User: The target is a bacterial GNAT-family acetyltransferase: MTEGITIRRATTEDIPNIQTLQQASSLISIENEQEKAKEGYITWTPTREALIKIMEFIGIICATDTNGKVIGYEIPAPLELTREDETFKASLATLNDLEHEGIKITGPTSINVGQIAIDREFKGNGIAEQMHAAFIDMIRDRYKLIFTGIATDNPRSTNLAKKIGLKEISRFERWILLAQIIT
The starting minibinder is: EDFEDMDDDEKEELEEKLKDRINQIIAQAGGDGDGGDDDDFFFFFLLELALAFLKKQLRRSRRRRR

In silico complex, binder last:
């Protein structure tokens, strides 16, 4: 058990703290190749409005210390939010043949793990597993499968995804596609 | 299924649209944009994955035509 860490749904009051951690982990802010490989990295920095939209649609999981500082988060990227964009809709169609255990990766009961991040000082303490358990509980009534894409030059993130229960199902050039069945 | 209905010309057109969209997002993330639509980053890997899948399909078709 991680002392003093709370795993919970984020509220809009958490957004500034989430965004601070996102910016610290952004690929743009990580300037050398060794640091990218060692620390893992994130290539996505959503706006406040995007985070509110996700919270209203399903939810966001965060981990906080005893002072309420956000030291980790897990943010879904629901495919439902892309259905009106023609380029993203076409992208889903190109991936329609991808399946894991009979469930289409981009199908109506699949949800993307958009981001998972943990403060550098708290990595390796079992927090990712606790957040992911809460994430599964948050989404299991609506979804049967979690998926994500992780760059091949990001082994730390790939190893983390496998540790919390995702399985590699394919590779396409610079991307590793991983998935997990929700029971 | 929808993908299986597209002919090679439609796939090539989509390939170019994906390349253009991806390049625009990268330019915005590099600080060239002044507050572009961050929703595009929401699914960036999806666009790149779709592009990789299209390139693979089109390589097979292009080899057949050569």

Expert: All structures and changes in binding described here are predicted, not measured.

User: What do the binder mutations p.Phe42Tyr and p.Leu49Gln do?

Expert: In the binder's second helix, Phe42 touches target Trp44, Ile54 and Ala77, and Leu49 touches target Leu95, Phe172 and Leu177. The variant ranks far lower, with no reliable pose. Both mutations bring polar groups to greasy surfaces, so either could be responsible.

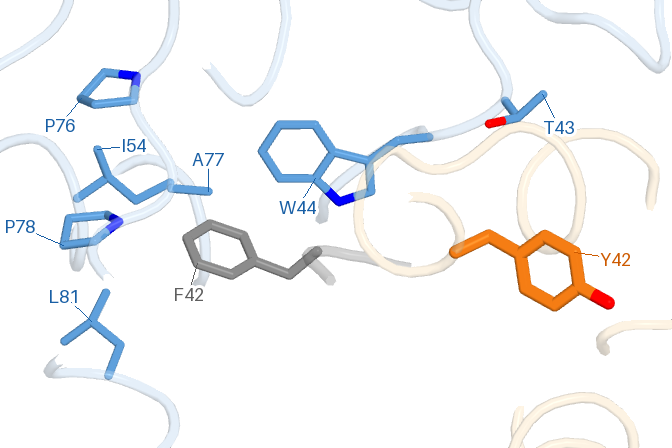
p.Phe42Tyr overlaid on the parent's pose near target Trp44, Ile54 and Ala77, with the old side chain gray, the new orange and target residues blue. Only one of the repeated predictions is pictured each time, with dashes for its possible hydrogen bonds; some don't hold up in repeat predictions, and the text doesn't count them.

User: And p.Phe44Glu with p.Leu49Lys?

Expert: Phe44 only grazes target Arg174, while Leu49 occupies its hydrophobic patch. Predicted binding diminishes sharply, and the binder cannot be placed confidently. Burying a charge at 49 is the likelier cost.

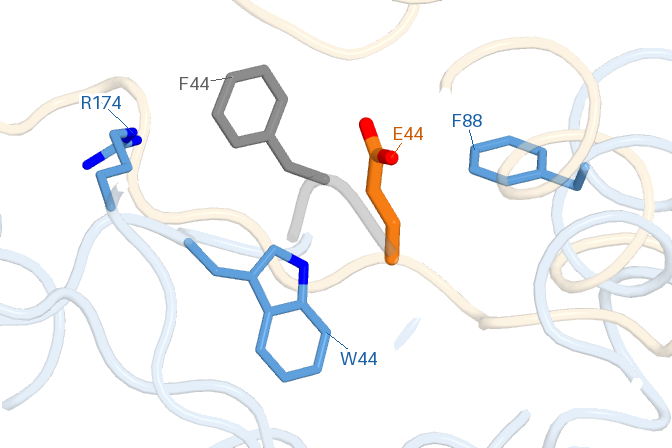
p.Phe44Glu overlaid on the parent's pose near target Trp44 and Arg174.

User: What about p.Arg21Gln, p.Phe44Tyr, p.Leu46Pro and p.Leu54Met?

Expert: Arg21, in the first helix, forms a salt bridge with target Asp85. Phe44 and Leu46 make glancing contacts, and Leu54 rests on target Thr94. This ranks far worse, without a dependable pose. Proline probably disrupts the second helix, and the lost bridge may also matter.

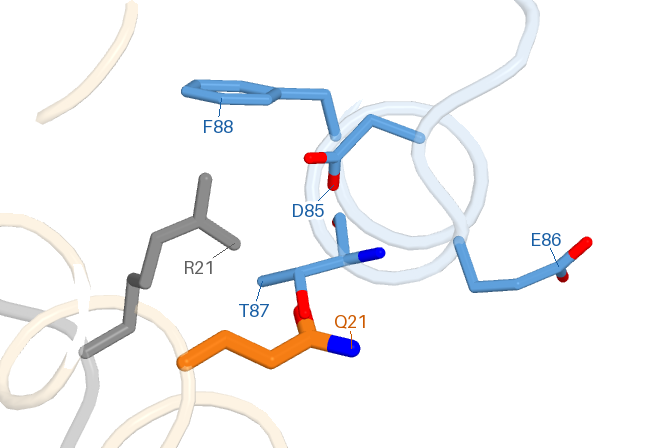
p.Arg21Gln overlaid on the parent's pose near target Asp85, Thr87 and Phe88.

User: How do p.Asp38Thr, p.Asp40Met, p.Phe43Gln and p.Leu46Gln fare?

Expert: Loop residue Asp38 touches target Thr47, and Phe43 covers target Ala77, Pro78, Leu79, Thr82 and Phe88. Asp40 skims target Phe88, and Leu46 skims target Leu79, Ser91, Leu92 and Leu95. The set ranks lower. Thr38 and Gln46 hydrogen-bond to target Thr47 and Ser91 respectively, but Gln43 retains only target Phe88. The new bonds probably cannot repay the lost packing.

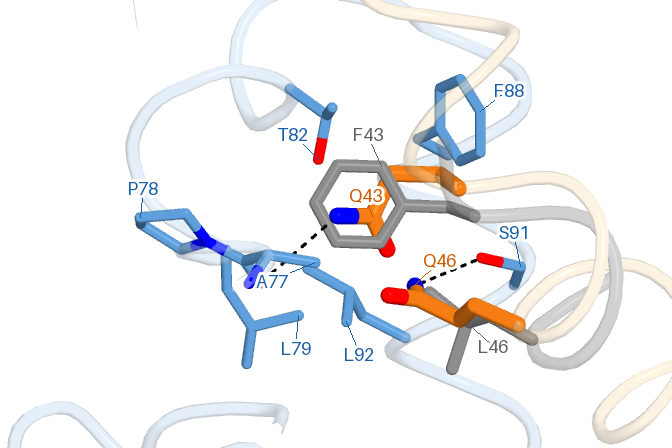
p.Phe43Gln and p.Leu46Gln near target Leu79, Phe88 and Ser91.

User: What happens with p.Asp39Phe, p.Phe45Tyr, p.Leu46Ile and p.Lys56His?

Expert: Asp39 pairs with target Lys53, and Phe45 lies against target Asn112, Phe147, Thr148, Gly149 and Trp175. Leu46 has its light contacts, and Lys56 brushes target Phe172. This ranks higher and becomes the parent.

In a shifted pose, Phe39 packs against target Ala50, Lys53, Ile54 and Leu81, and Tyr45 hydrogen-bonds to the target's Gly149 backbone. Ile46 nestles against target Leu79, Phe88 and Phe147, while His56 leans on target Phe172. Fuller hydrophobic packing plausibly helps, though no mutation can be credited alone.

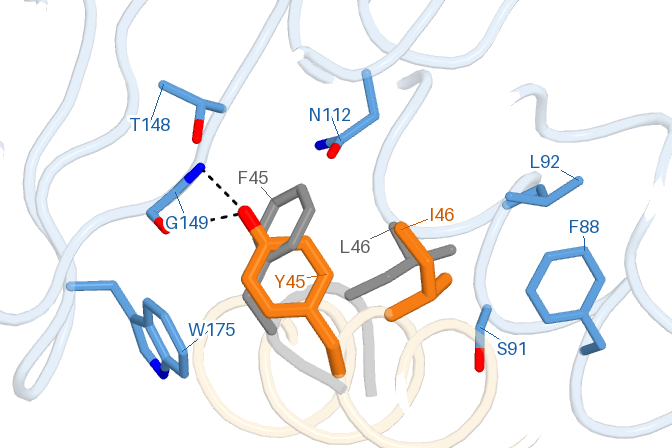
p.Phe45Tyr and p.Leu46Ile near target Phe88, Gly149 and Trp175.

User: What about p.Arg21Lys, p.Phe41Gln, p.Ala52Gly and p.Phe53Leu?

Expert: Arg21 bridges to target Asp85, and Phe41 covers the target's Tyr41 to Trp44. Ala52 meets target Phe172 and Glu173, and Phe53 spans target Thr94, Leu95, Asp97, Leu98 and Phe172. The result ranks far lower, its pose uncertain. Removing two rings and adding a helix-loosening glycine could each hurt.

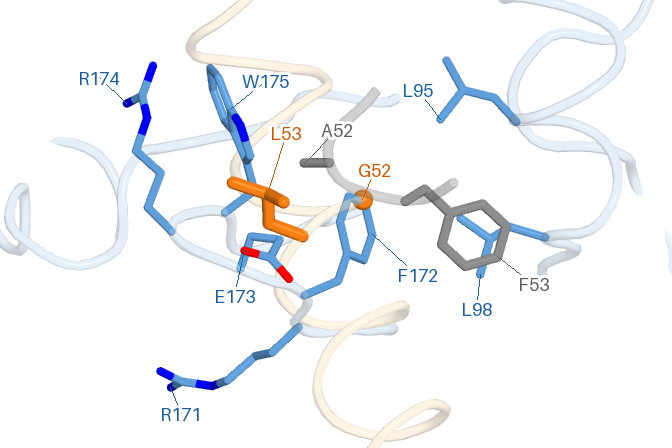
p.Phe53Leu and p.Ala52Gly overlaid on the parent's pose near target Leu95 and Phe172.

User: And p.Phe42Asn with p.Leu54Gln?

Expert: Phe42 now contacts target Ala77, Leu79 and Asn112, and Leu54 contacts target Thr94. The pair is predicted to diminish binding greatly, and no trustworthy pose emerges. Asparagine may be too short or too poor a helix former, or position 54 may need leucine.

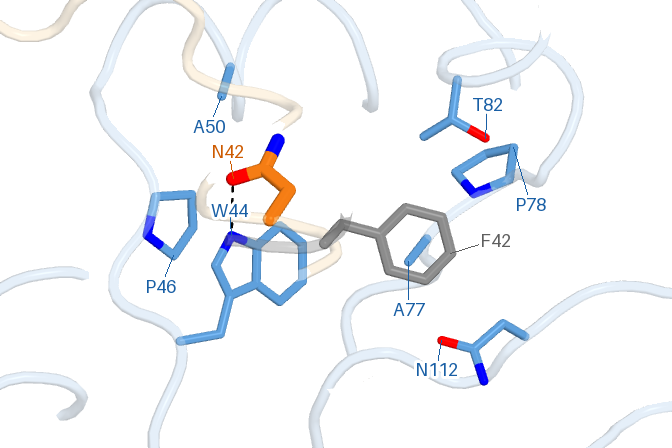
p.Phe42Asn near target Trp44, Ala77 and Asn112.

User: What do p.Glu4Leu, p.Phe41Leu, p.Leu47Glu and p.Gln57His do?

Expert: Glu4 grazes target Asp97, to which Gln57 hydrogen-bonds. Phe41 covers the target's Tyr41 to Trp44, and Leu47 meets target Phe88. The variant ranks much worse. Leu4 touches target Asp97, but His57 loses the bond, Leu41 keeps only target Trp44, and Glu47 sets a charge against target Phe88. Reduced coverage and that charge are plausible costs.

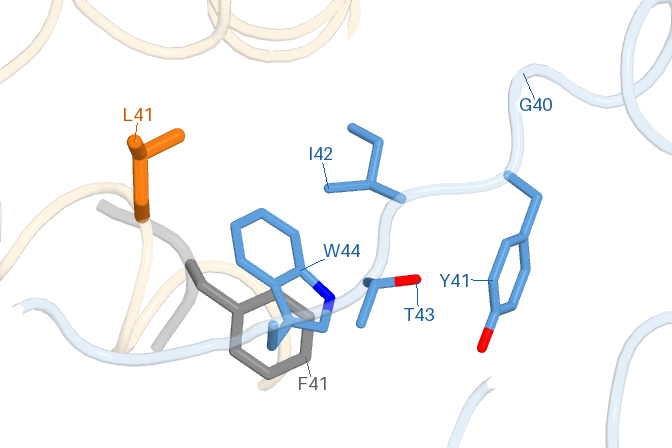
p.Phe41Leu near target Tyr41, Ile42, Thr43 and Trp44.

User: How about p.Ala29Met, p.Phe44Leu, p.Leu47Ala and p.Ala52Gly?

Expert: Ala29 has no lasting target contact. Phe44 touches target Tyr41, Leu47 target Phe88, and Ala52 target Phe172 and Glu173. These rank far below the parent, with no convincing pose. Trimming 47 and 52 probably removes close packing.

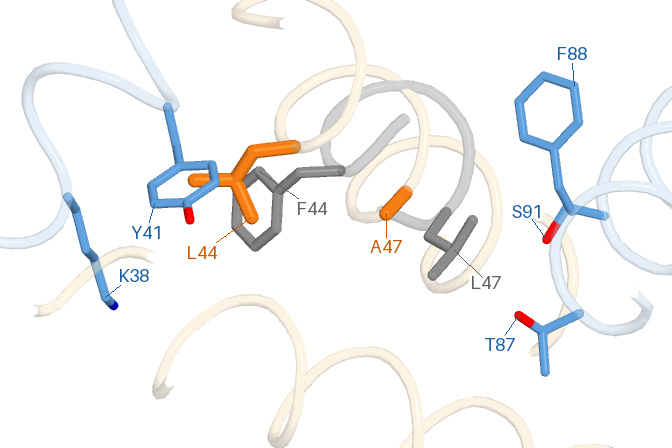
p.Phe44Leu and p.Leu47Ala overlaid on the parent's pose near target Tyr41 and Phe88.

User: And p.Leu49Thr with p.Arg59His?

Expert: Leu49 sits among target Leu95, Phe172 and Trp175, and Arg59 forms a salt bridge with target Glu173. The pair ranks lower. The pose moves, Thr49 misses target Trp175, and His59 loses the bridge. Either loss could count, and all the polar replacements at 49 fit a preference for a hydrophobic side chain.

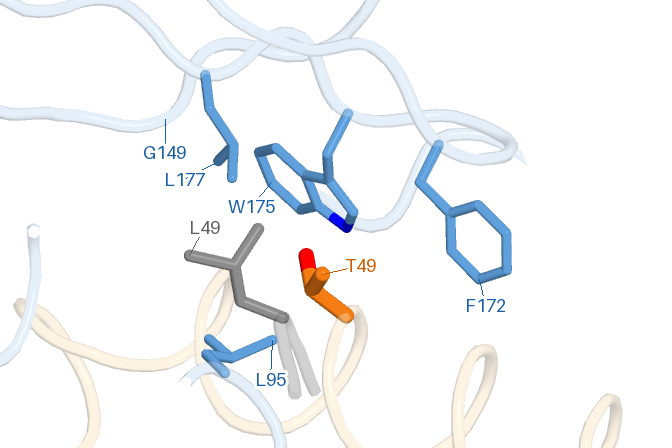
p.Leu49Thr near target Leu95, Phe172 and Trp175.

User: What comes of p.Glu4Thr and p.Asp38Leu?

Expert: Glu4 skims target Asp97, and Asp38 hydrogen-bonds to target Thr47. The ranking is essentially unchanged, so the parent stays. Thr4 remains peripheral and Leu38 makes no stable contact, suggesting that the hydrogen bond is dispensable.

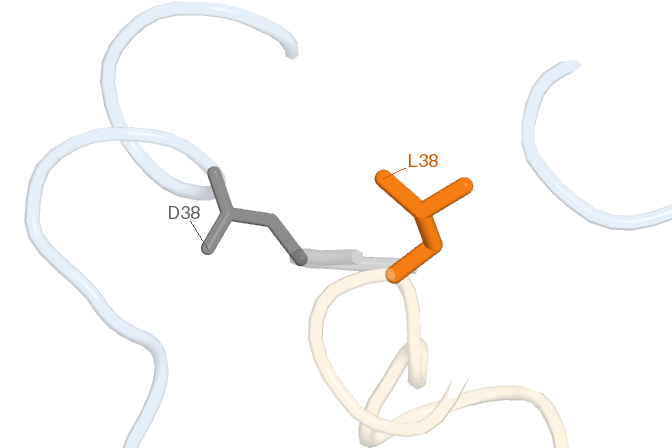
p.Asp38Leu, with the parent overlaid on the new pose and no target residue near enough to draw.

User: What about p.Phe42Glu and p.Tyr45Phe?

Expert: Phe42 contacts target Ala77, Leu79 and Asn112, and Tyr45 bonds to the target's Gly149 backbone. This ranks about level with the parent, which is kept. Glu42 preserves those contacts and hydrogen-bonds to target Asn112. Phe45 gives up its bond but packs against target Asn112, Phe147, Gly149 and Trp175. Neither the ring at 42 nor the hydroxyl at 45 seems essential, so polarity at 42 alone does not explain the earlier losses.

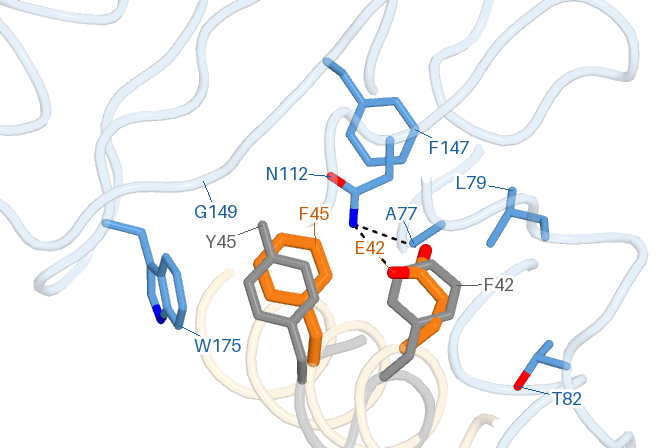
p.Phe42Glu and p.Tyr45Phe near target Asn112, Gly149 and Trp175.

User: And p.Phe42Glu with p.Phe43Glu, p.Tyr45Asn and p.Arg59His?

Expert: Phe42 and Tyr45 sit as just described, Phe43 lies on target Arg83, Asp85 and Phe88, and Arg59 pairs with target Glu173. Predicted binding diminishes. Glu42 keeps only target Ala77, Glu43 approaches the like-charged target Asp85, Asn45 scarcely reaches target Gly149 and Trp175, and His59 loses the bridge. Since Glu42 can be tolerated, the other three are likelier causes.

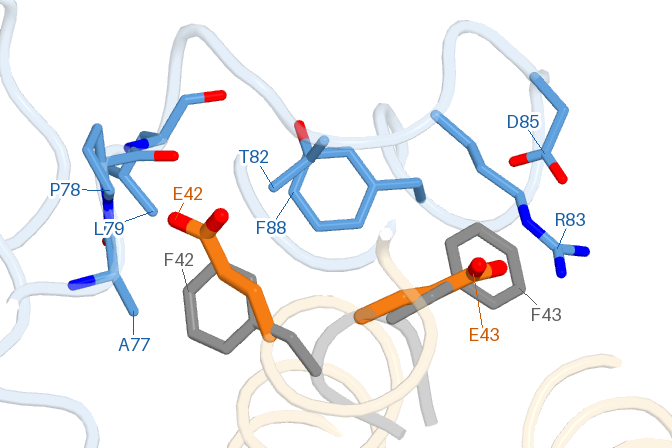
p.Phe42Glu and p.Phe43Glu near target Ala77, Arg83 and Asp85.

User: How do p.Gly35Glu, p.Phe39Ile, p.Phe41Asn and p.Phe44Trp fare?

Expert: Gly35 brushes target Arg83, and Phe39 packs against target Ala50, Lys53, Ile54 and Leu81. Phe41 covers the target's Tyr41 to Trp44, and Phe44 touches target Tyr41. The variant ranks far lower. The pose shifts, Glu35 and Trp44 of the binder find no steady partner, and Ile39 and Asn41 make only faint contact. Every replacement of Phe41 accompanies a large drop, which suggests its ring matters.

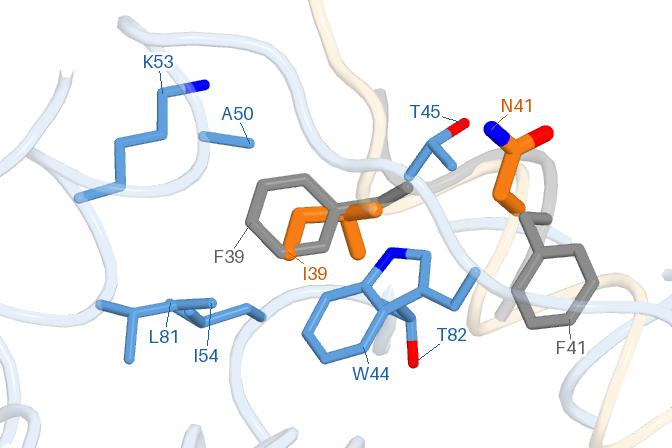
p.Phe39Ile and p.Phe41Asn near target Trp44, Ala50 and Leu81.

User: What about p.Leu14Ile, p.Leu18Phe, p.Asp38Asn and p.Phe39Leu?

Expert: Leu14 rests on target Ala90, Leu18 grazes target Thr87 and Ser91, Asp38 bonds to target Thr47, and Phe39 covers its patch around target Ile54. The ranking holds roughly steady, and the parent remains. Ile14 and Leu39 loosen their contacts and Asn38 loses its bond, but Phe18 spreads over target Thr87, Ala90, Ser91 and Thr94. The gain may offset the losses.

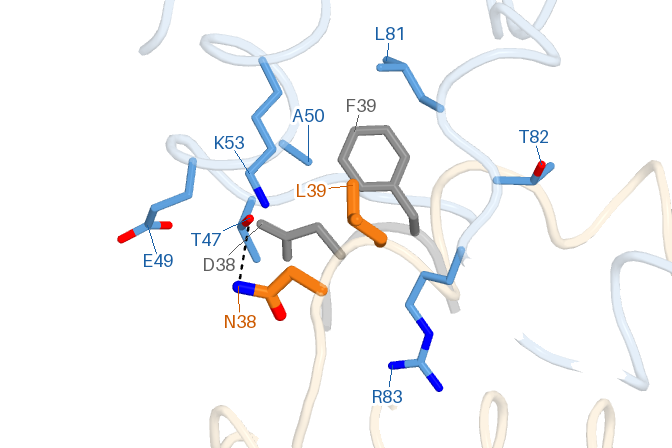
p.Phe39Leu and p.Asp38Asn near target Thr47, Lys53 and Leu81.

User: And p.Ile46Gly with p.Ala52His?

Expert: Ile46 fits against target Leu79, Phe88 and Phe147, and Ala52 against target Phe172 and Glu173. The pair ranks much worse, with no reliable placement. Glycine likely leaves a cavity and weakens the helix, while histidine may crowd the target.

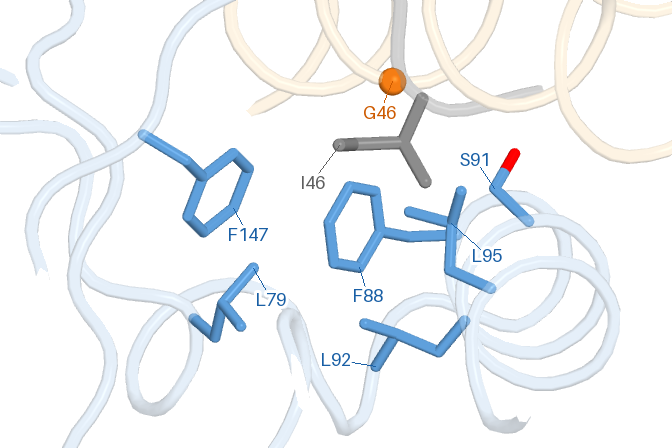
p.Ile46Gly near target Leu79, Phe88 and Phe147.

User: What do p.Phe43Tyr and p.Phe44Ile do?

Expert: Phe43 lies on target Arg83, Asp85 and Phe88, and Phe44 touches target Tyr41. The pair is predicted to boost binding and becomes the parent. Tyr43 keeps its packing and hydrogen-bonds to target Asp85, while Ile44 has no lasting contact. Binder Leu47 also gains target Thr87, and Ala52 gains target Trp175. A hydroxyl added without sacrificing the ring is a plausible benefit, though its effect is not isolated.

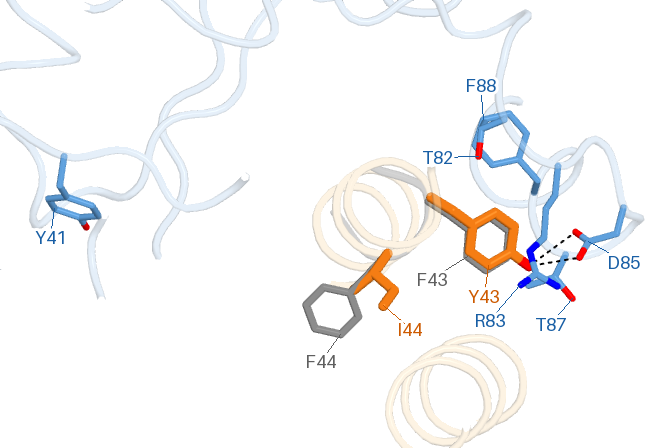
p.Phe43Tyr and p.Phe44Ile near target Tyr41, Asp85 and Phe88.

User: What about p.Asp40Glu and p.Ala52Trp?

Expert: Asp40 forms a salt bridge with target Arg83, and Ala52 tucks against target Phe172, Glu173 and Trp175. This ranks far lower, and the pose is unresolved. Glutamate preserves the charge, so tryptophan's bulk is the stronger suspect.

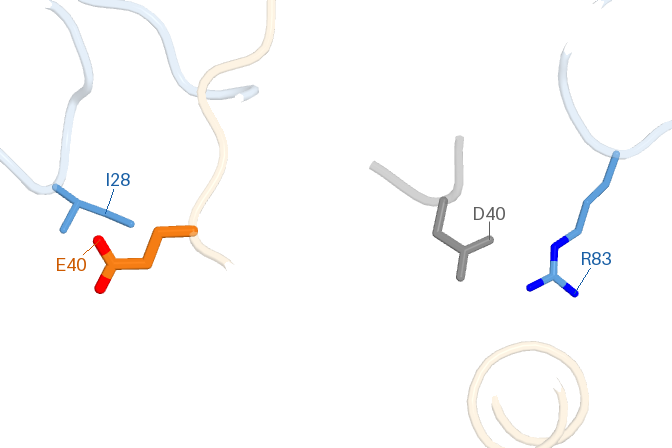
p.Asp40Glu overlaid on the parent's pose near target Ile28 and Arg83.

User: Which design is best overall, and what does this target want?

Expert: The best carries p.Asp39Phe, p.Phe43Tyr, p.Phe44Ile, p.Phe45Tyr, p.Leu46Ile and p.Lys56His. It ranks far higher than the start, with a confidently predicted interface.

Its sequence is: EDFEDMDDDEKEELEEKLKDRINQIIAQAGGDGDGGDDFDFFYIYILELALAFLKHQLRRSRRRRR

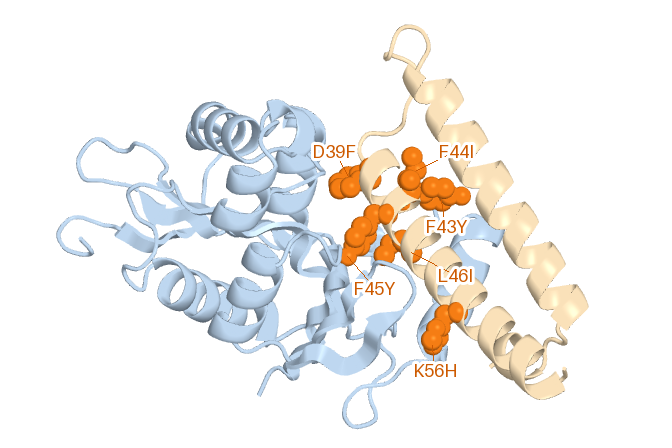
The final complex, with the target pale blue, the binder pale orange and side chains that differ from the start as orange spheres.

The predictions favor an intact, largely hydrophobic second helix, although every trial combines mutations, so each preference is an inference. They favor aromatic rings at binder position 41 against target Trp44, at 45 against target Trp175, and probably at 53 against target Phe172. Tyrosine suits 43, packing against target Phe88 while bonding to target Asp85. Aliphatic side chains suit 46 and 47 beside target Phe88, 49 beside target Leu95 and Phe172, and 54 on target Thr94. Position 52 appears to need alanine's small size.

Around this core, the favored design keeps salt bridges from binder Arg21, Asp40 and Arg59 to target Asp85, Arg83 and Glu173 respectively. Phenylalanine packs well at 39 and 42, though leucine and glutamate respectively can be tolerated, and positions 4 and 38 look permissive. The predictions disfavor proline or glycine within the second helix, bulk at 52, loss of the rings at 41, 43 and 45, and polar or charged side chains at 46, 47 and 49.